A surface that mixes greasy side chains with acidic ones sets a binder two tasks: to cover the first without stranding the second away from water or a countercharge. The CheX family chemotaxis phosphatase from Anoxybacillus presents such a site. Its Y74, M76, M82, F86 and M93 offer nonpolar surface, while E81, E84 and E89 carry negative charge. All structures and binding effects described here are computed predictions, and none has been measured.

The target sequence is: MTTATTLTHLLNSAIHSIKTVIPTGVEIEKPALYHASSIRSSLSVLIGMTGQIHGQLVIAGTNDLFAQISQLMYGMMLEGEMLESFTCELGNMIAGQLATHASSQQMMMDITPPTLLVGEANVKGFQKAIVVPVNIVEKGTLNMIVTLHHE

The starting binder, a helical miniprotein of 92 residues, is: NKKRRKKRLKKLILKLFDEYEEKLKKRPPPKTRDRLIKDLKKVMKKLEKTGKIEIPQDFIDYVEDNSDTPDGQIGLKLIGLLRMYKRKLERA

Modelled complex:
């Protein structure tokens, strides 16, 4: 399996996973080359991918956007420590679905426990990463950032 | 108030359990449905008797493998909420 084919499968699996986990109001925008200066976040979850591929998945957004997603999913506008816990579990759900969907495409991977980044920061990733903007209709844009590590 | 938020989380968990049981009537084969209902009852019984949350691995596996179905979707939400509630209980 070539690197380009692997990235395409990984992106498709990631798109599938986020649509599965966030059940309504998700519009996937065109993937683009990641440029660190164009993405800002106040809350992010980072998940490592290992196995047949090596890389990272980052879900980045504002506190308000994650709170609005918690309202969509649970009917509760979460805040503070509960919002942080929710964001971590949202990352877990997306990563688990990614691994499941990738397995169905014969791309076997393990995922790491999520790492939560709390506070205002510019997400500065690798020079060559793909960003998938995920528009939550009428709420805002969540950024899904996918990287692959070369050996 | 921390006690009020904990009570709201528990109420939501119970609501999702009811919705999950309802969806299970329509989709999985009877043998799978009975197993998943047993899993749900184990979680609720342990929560009620001990205040602890232990989610059977076979329940997690089923939900993750069937997440694009109506019962799987509710199962995902339920697992997430149970884990958030478990984390809140352990921080005391």
């Amino acid at each position: 399996m070539t690197t380009a084919t692997t990235l395409t499968h990984l992106l498709n699996s990631a798109i599938h996973s986020i649509k599965t986990v966030i059940p309504t109001g998700v519009e996937i925008e065109k993937p683009a080359l990641y440029h660190a200066s164009s993405i800002r976040s106040s809350l992010s979850v980072l998940i490592g991918m290992t196995g047949q591929i090596h890389g990272q998945l980052v879900i980045a957004g504002t506190n308000d956007l994650f709170a609005q997603i918690s309202q969509l999913m649970y009917g509760m506008m979460l805040e503070g420590e509960m919002l942080e816990s929710f964001t971590c579990e949202l990352g877990n759900m997306i990563a688990g679905q990614l691994a499941t969907h990738a397995s169905s495409q014969q791309m076997m991977m393990d995922i790491t426990p999520p790492t939560l980044l709390v506070g205002e920061a510019n997400v500065k990733g690798f020079q060559k990463a793909i960003v998938v903007p995920v528009n939550i209709v009428e709420k805002g844009t969540l950024n899904m950032i996918v990287t692959l590590h070369h050996e | 108030n921390k006690k009020r938020r904990k009570k709201r989380l528990k109420k939501l968990i119970l609501k999702l359990f009811d919705e999950y049981e309802e969806k299970l009537k329509k989709r999985p084969p009877p043998k799978t449905r009975d197993r998943l209902i047993k899993d749900l009852k184990k979680v609720m019984k342990k929560l009620e008797k001990t205040g602890k949350i232990e989610i059977p691995q076979d329940f997690i596996d089923y939900v993750e493998d069937n997440s694009d179905t109506p019962d799987g979707q509710i199962g995902l939400k339920l697992i997430g909420l149970l884990r958030m509630y478990k984390r809140k209980l352990e921080r005391a």

The binder works mainly through helix 4, where M84 lies against the target's Y74, M82, S85, F86 and E89, and R87 and R91 pair with glutamates. Helix 1 adds L9 and L12. Each mutant is made from the incumbent, the best design so far, and is compared with it.

The first mutant is Y85F+K88Y, both in helix 4. Y85 has no steady target contact, and K88 rests on the target's M82. It seems from the prediction that this variant binds more strongly than the starting design, and it becomes the incumbent. Y88 covers the target's E81 as well as M82, while F85 stays out of contact. A broad ring plausibly suits that methionine, although the two mutations share the credit. Elsewhere, the binder's L76 gains the target's Q97, and K77 bonds to the backbone of the target's M73.

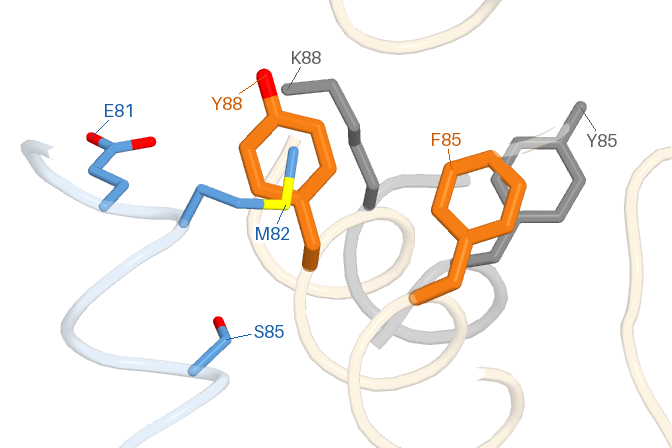
K88Y and Y85F near the target's E81, M82 and S85, with old side chains gray, new ones orange and target residues blue. Only one of the repeated predictions is pictured each time, with dashes for its possible hydrogen bonds; the text follows the consensus of the predictions, so the two can differ.

L12V+R91D shortens a helix 1 leucine that touches the target's Y74 and replaces an arginine that lies on the target's E81 and pairs with E84. From what the model says, this likely diminishes binding. The pose shifts, V12 meets the target's M82 instead, and D91 finds no steady partner. Trading a salt bridge for a carboxylate near two glutamates is a likely cost, though the valine may contribute.

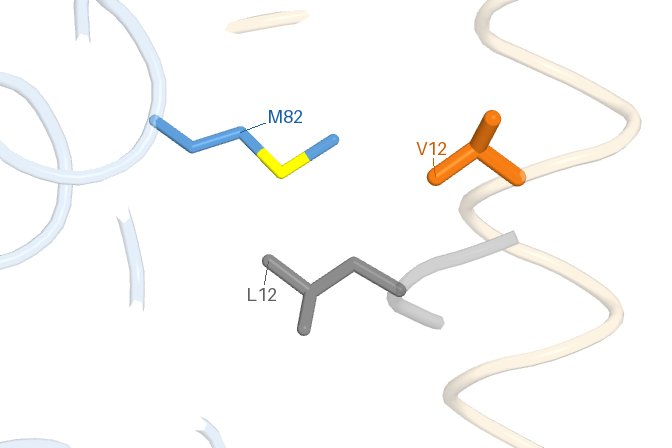
L12V and the target's M82, with the old binder laid onto the new pose.

In K77L+G80A, both sites are in helix 4. K77 hydrogen-bonds to the backbone of the target's M73 and, through its own backbone, to Y74; G80 only grazes the target's Y74, E89 and M93. The pair is predicted to weaken binding greatly, and no reliable complex emerges. Leucine cannot donate a side-chain hydrogen bond, and alanine may crowd a close approach, so either could be responsible.

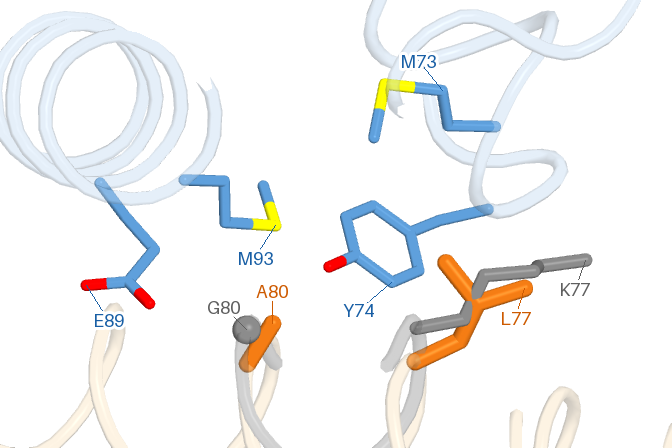
K77L and G80A with the target's M73, Y74, E89 and M93.

Q73D+L76V alters the start of helix 4, where Q73 brushes the target's T20 and L76 leans on Q97. The variant's modelled engagement with the target likely fades sharply. Neither new residue holds a contact, and in the shifted pose helix 1 loses its L9 and L12 contacts. Both replacements are shorter and less suited to a helix, which may leave this end unable to reach the target.

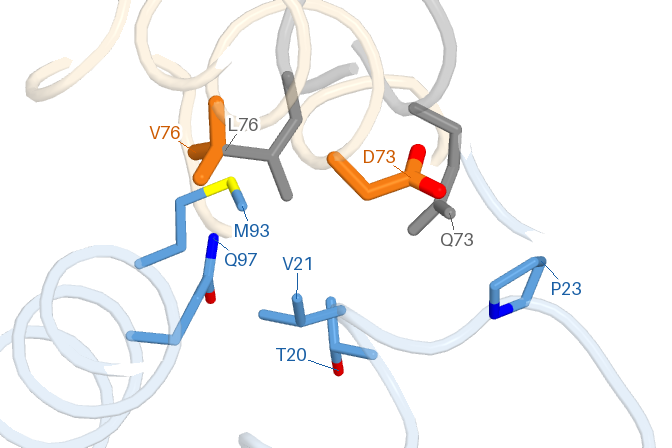
L76V and Q73D with the target's T20, V21, P23, M93 and Q97.

R33M changes a helix 2 arginine that makes no lasting contact with the target. The variant loses predicted affinity. M33 makes no contact either, so the interface offers no explanation.

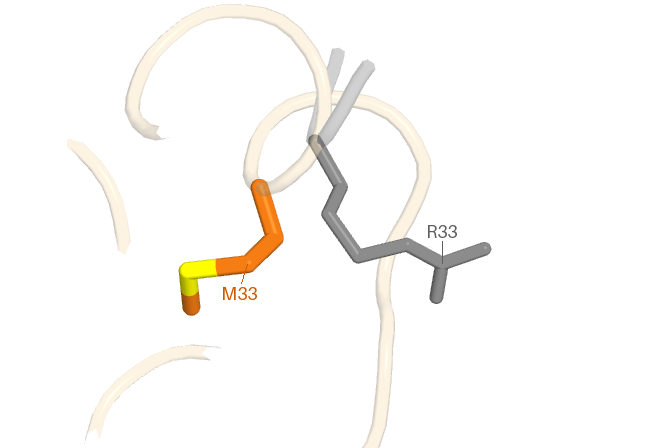
R33M, with the old binder laid onto the new pose and no target residue close enough to draw.

K77V+R91Y replaces two basic residues, the lysine bonded to the target's M73 and Y74 and the arginine paired with its E84. In the model, this variant seems to bind far less strongly than the incumbent. It has no dependable placement on the target. Losing a hydrogen-bond donor near one end of helix 4 and a salt bridge at the other may loosen both together.

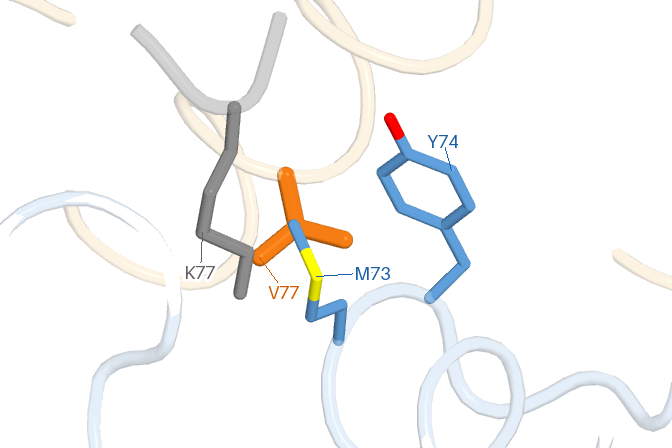
K77V with the target's M73 and Y74.

K77Q+R83Y changes the same lysine along with R83, which lies against the target's E89. By the model's account, binding likely diminishes a great deal. Again the binder settles into no trustworthy pose. Glutamine can donate hydrogen bonds but is shorter than lysine and neutral, so polarity alone may be insufficient. Removing a positive charge beside the target's E89 could matter too.

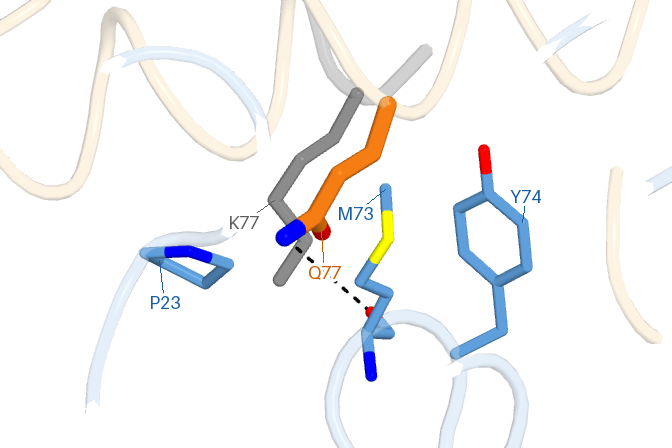
K77Q with the target's P23, M73 and Y74.

P70E replaces a proline at the head of helix 4 that has no steady target contact. It is predicted to leave binding essentially unchanged, and the incumbent stays. E70 also remains clear of the target, and both residues are generally comfortable in the first turn of a helix.

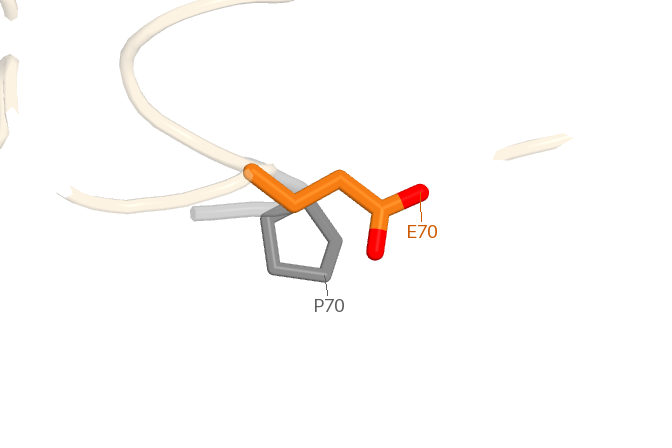
P70E, with no target residue close enough to draw.

Q73D+K77F combines a change at the glutamine skimming the target's T20 with another at the lysine bonded to its M73 and Y74. Computed engagement likely falls away steeply, leaving no credible pose. Q73D has already appeared in a poor mutant, so phenylalanine cannot take all the blame. Still, every mutant so far with a neutral residue at binder position 77 has lost its placement, which suggests a need for a long, positively charged donor.

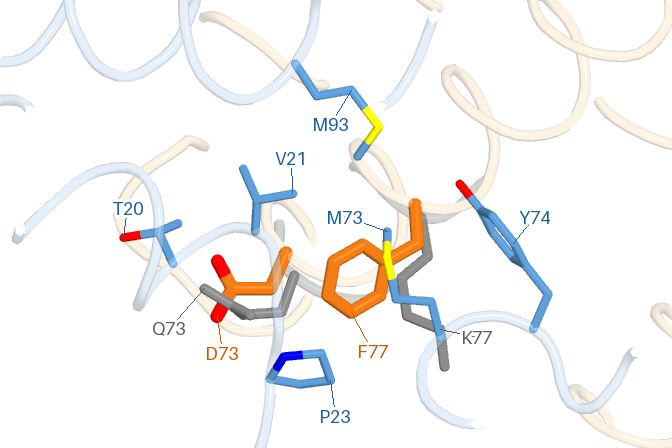
K77F and Q73D with the target's T20, V21, P23, M73, Y74 and M93.

R87K preserves the charge of a helix 4 residue that lies across the target's S85 and C88 and forms a salt bridge with E89. The variant loses affinity in the prediction. K87 keeps the bridge but gives up the contacts with S85 and C88. Arginine's flat guanidinium group apparently supplies a fit that lysine's small amino group cannot, even at equal charge.

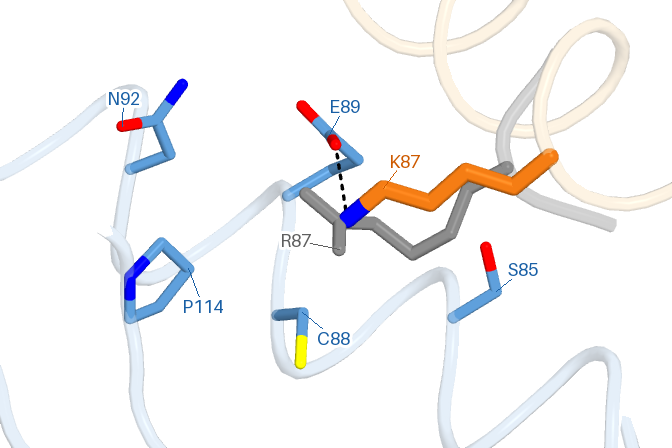
R87K with the target's S85, C88, E89, N92 and P114.

M84T puts a small polar residue in the middle of helix 4, where methionine touches the target's L78, S85, F86 and E89. It seems that this variant binds more strongly in the model, and it becomes the incumbent. T84 touches only the target's S85 and F86, and the binder shifts. L9 and L12 give up their earlier contacts, while L16 gains the target's M76 and M82 and the binder's Y20 reaches Y74. The smaller side chain probably lets the helices seat differently, a benefit that its own contacts would not reveal.

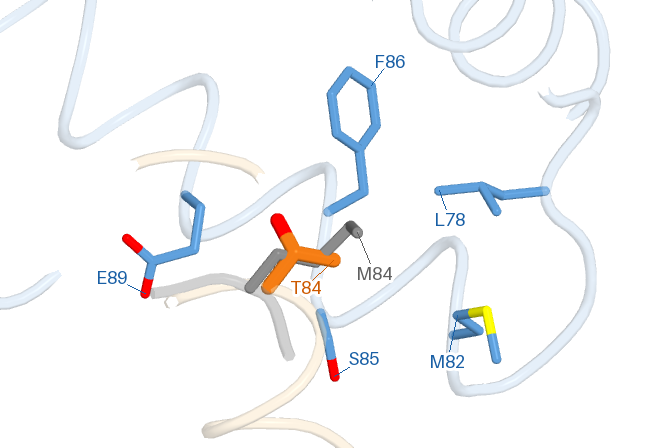
M84T with the target's L78, M82, S85, F86 and E89.

L12K+K77R acts on this new pose, in which L12 scarcely meets the target's M82 and K77 retains only its backbone bond to the target's Y74. From what the model says, the pair likely enhances binding, and it is carried forward. K12 remains marginal. R77 keeps the bond to Y74, donates hydrogen bonds to the backbone of the target's T20 and V21, and lies against P23 and M73. The binder's Q73 and L76 also settle on the target's T20 and Q97. Arginine's reach and multiple donors make it the likelier contributor, though it is not tested alone.

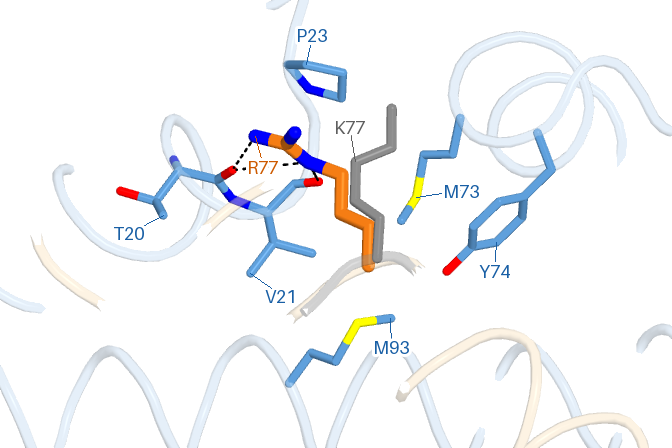
K77R with the target's T20, V21, P23, M73, Y74 and M93.

R33M+R77K changes the noncontacting helix 2 arginine and the arginine now bonded to the target's T20 and V21. The pair weakens predicted binding severely. K77 keeps only the backbone bond to the target's Y74, and the binder's L16, K23 and Q73 each lose a contact. R33M was unfavorable alone in an earlier design, but the larger loss here suggests an added cost from dismantling R77's bonds.

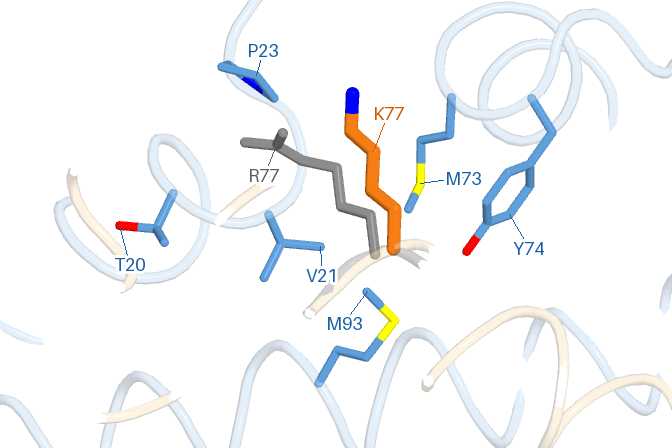
R77K with the target's T20, V21, P23, M73, Y74 and M93.

K6I+T32I places isoleucines in helices 1 and 2, replacing residues with no steady hold on the target. The variant's predicted engagement likely fades. Neither isoleucine touches the target. The binder's L9 gains the target's M82, but L16 loses M76, and the binder's Y20 and K23 leave Y74. The effect appears indirect, and the contacts do not show how it arises.

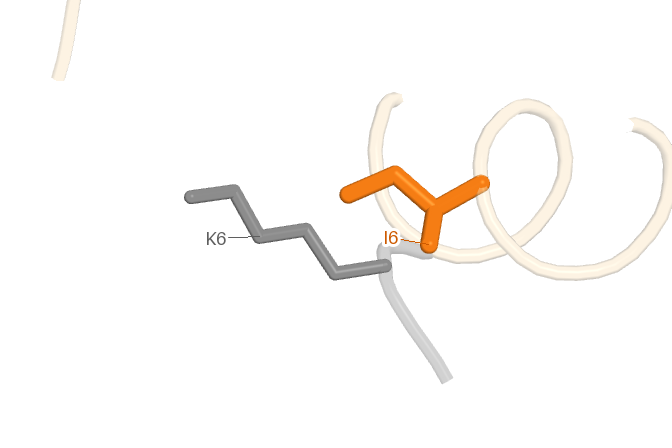
K6I, with the old binder laid onto the new pose and no target residue close enough to draw.

F17L+R77K alters a helix 1 phenylalanine without steady target contact, together with the arginine that grips the target's T20 and V21 backbone. This variant loses much of its computed affinity. L17 remains out of contact. K77 touches the target's P23 and keeps the bond to Y74, but misses T20 and V21, and the binder's Q73 and L76 lose their contacts. Lysine again looks an incomplete substitute, although F17L could also disturb the binder's fold.

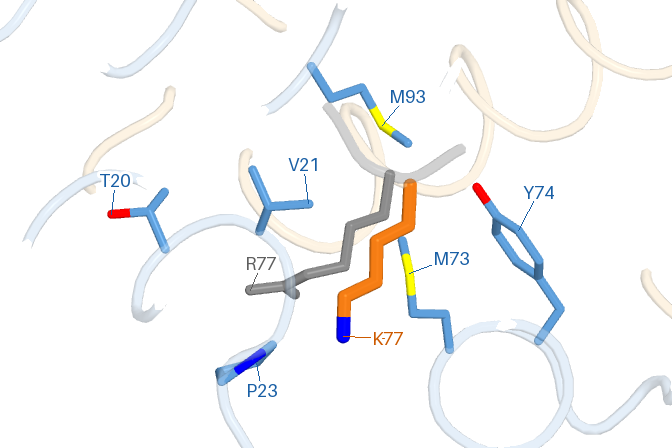
R77K with the target's T20, V21, P23, M73, Y74 and M93.

L16Q+R87P changes the leucine covering the target's M76 and M82 and the arginine spanning its S85, C88 and E89. The prediction is that this variant binds far less strongly than the incumbent. Q16 only grazes the target's Y74, P87 only grazes S85, and the salt bridge is gone. A polar amide is a poor cover for methionines, and proline disrupts a helix's hydrogen bonding, so both are plausible causes.

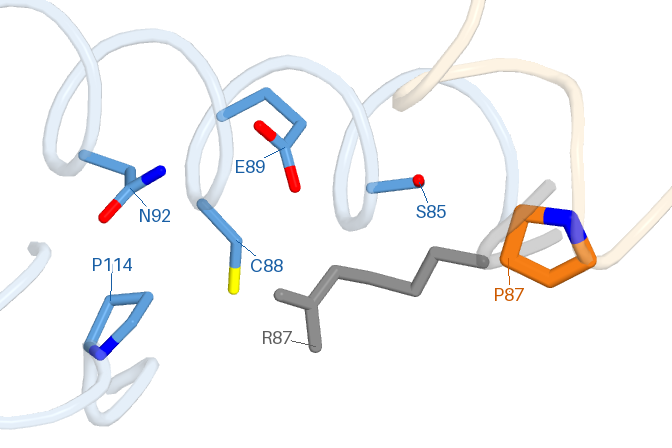
R87P with the target's S85, C88, E89, N92 and P114.

R77K+Y88K restores two starting lysines, replacing the arginine at the target's T20 and V21 and the tyrosine on its E81 and M82. According to the model, binding likely diminishes greatly. K88 keeps both contacts and even adds a salt bridge to the target's E81. K77 bonds to the backbone of the target's T20 but merely touches V21, and loses P23 and M73. The new ion pair, perhaps weakened by exposure to water, does not appear to compensate. Every mutant carrying R77K has fared much worse, though always with a second mutation.

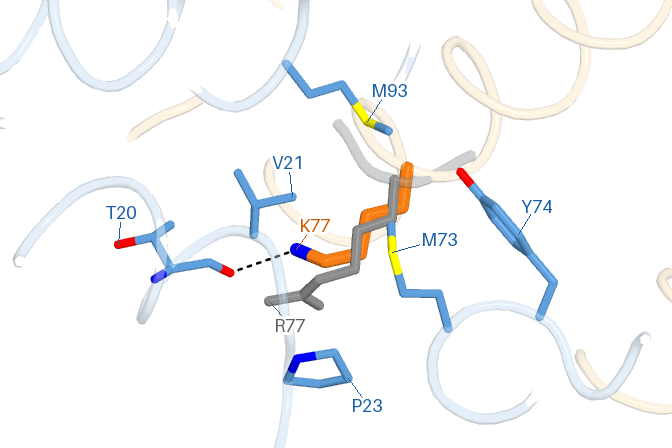
R77K with the target's T20, V21, P23, M73, Y74 and M93.

K12L+L81V changes the lysine at the fringe of the target's M82 and a helix 4 leucine that rests on the target's Y74 and M76, with a backbone bond to Y74. The pair is expected to weaken binding greatly. L12 gains the target's M76 and M82, while V81 keeps Y74 but loses M76. The binder's G80 and T84 bond to the target's Y74, while K23, Q73 and L76 lose contacts. The shorter valine may unsettle the fit around that tyrosine, although its effect cannot be separated from that of K12L.

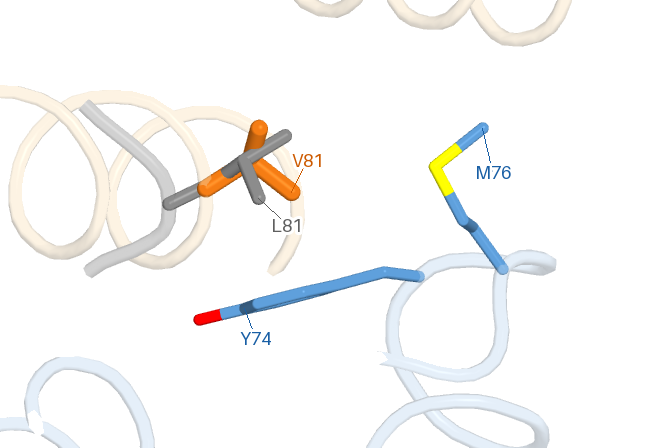
L81V with the target's Y74 and M76.

The best design overall therefore carries L12K+K77R+M84T+Y85F+K88Y. It is predicted to bind far better than the starting design, and its modelled interface is well defined.

Its sequence is: NKKRRKKRLKKKILKLFDEYEEKLKKRPPPKTRDRLIKDLKKVMKKLEKTGKIEIPQDFIDYVEDNSDTPDGQIGLRLIGLLRTFKRYLERA

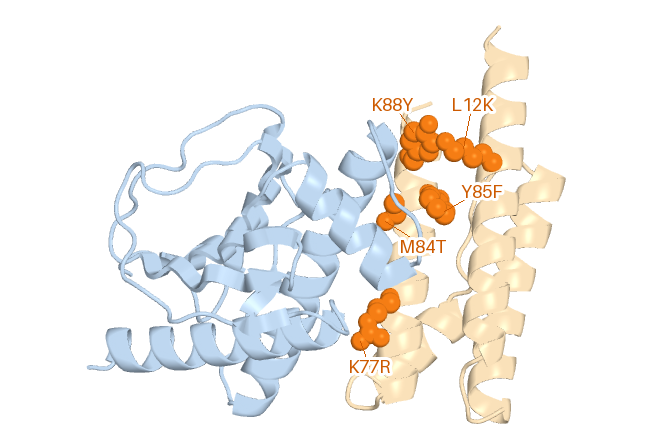
The whole final complex, with the target pale blue, the binder pale orange and the side chains that differ from the start as orange spheres.

The predictions favor a binder that combines polar anchors with nonpolar cover. At binder position 77 they prefer arginine, which reaches the backbone of the target's T20 and V21, supported by the binder's Q73 and L76. At position 87 they prefer arginine for both its charge toward the target's E89 and its shape against S85 and C88, and they retain R83 beside E89 and R91 opposite E84. Position 84 does better with small threonine than with methionine. The binder's L16, Y20, L81, F85 and Y88 then cover the target's Y74, M76 and M82, although the evidence for these residues comes only from contacts and paired mutations.

The predictions disfavor neutral residues at binder position 77, lysine in place of R77 or R87, and proline within the contacting stretch of helix 4. Mutants that put acids at positions 73 or 91, or shorten the leucines at 76 or 81, also fare poorly, as do those that add hydrophobic residues at the noncontacting positions 6, 32 and 33.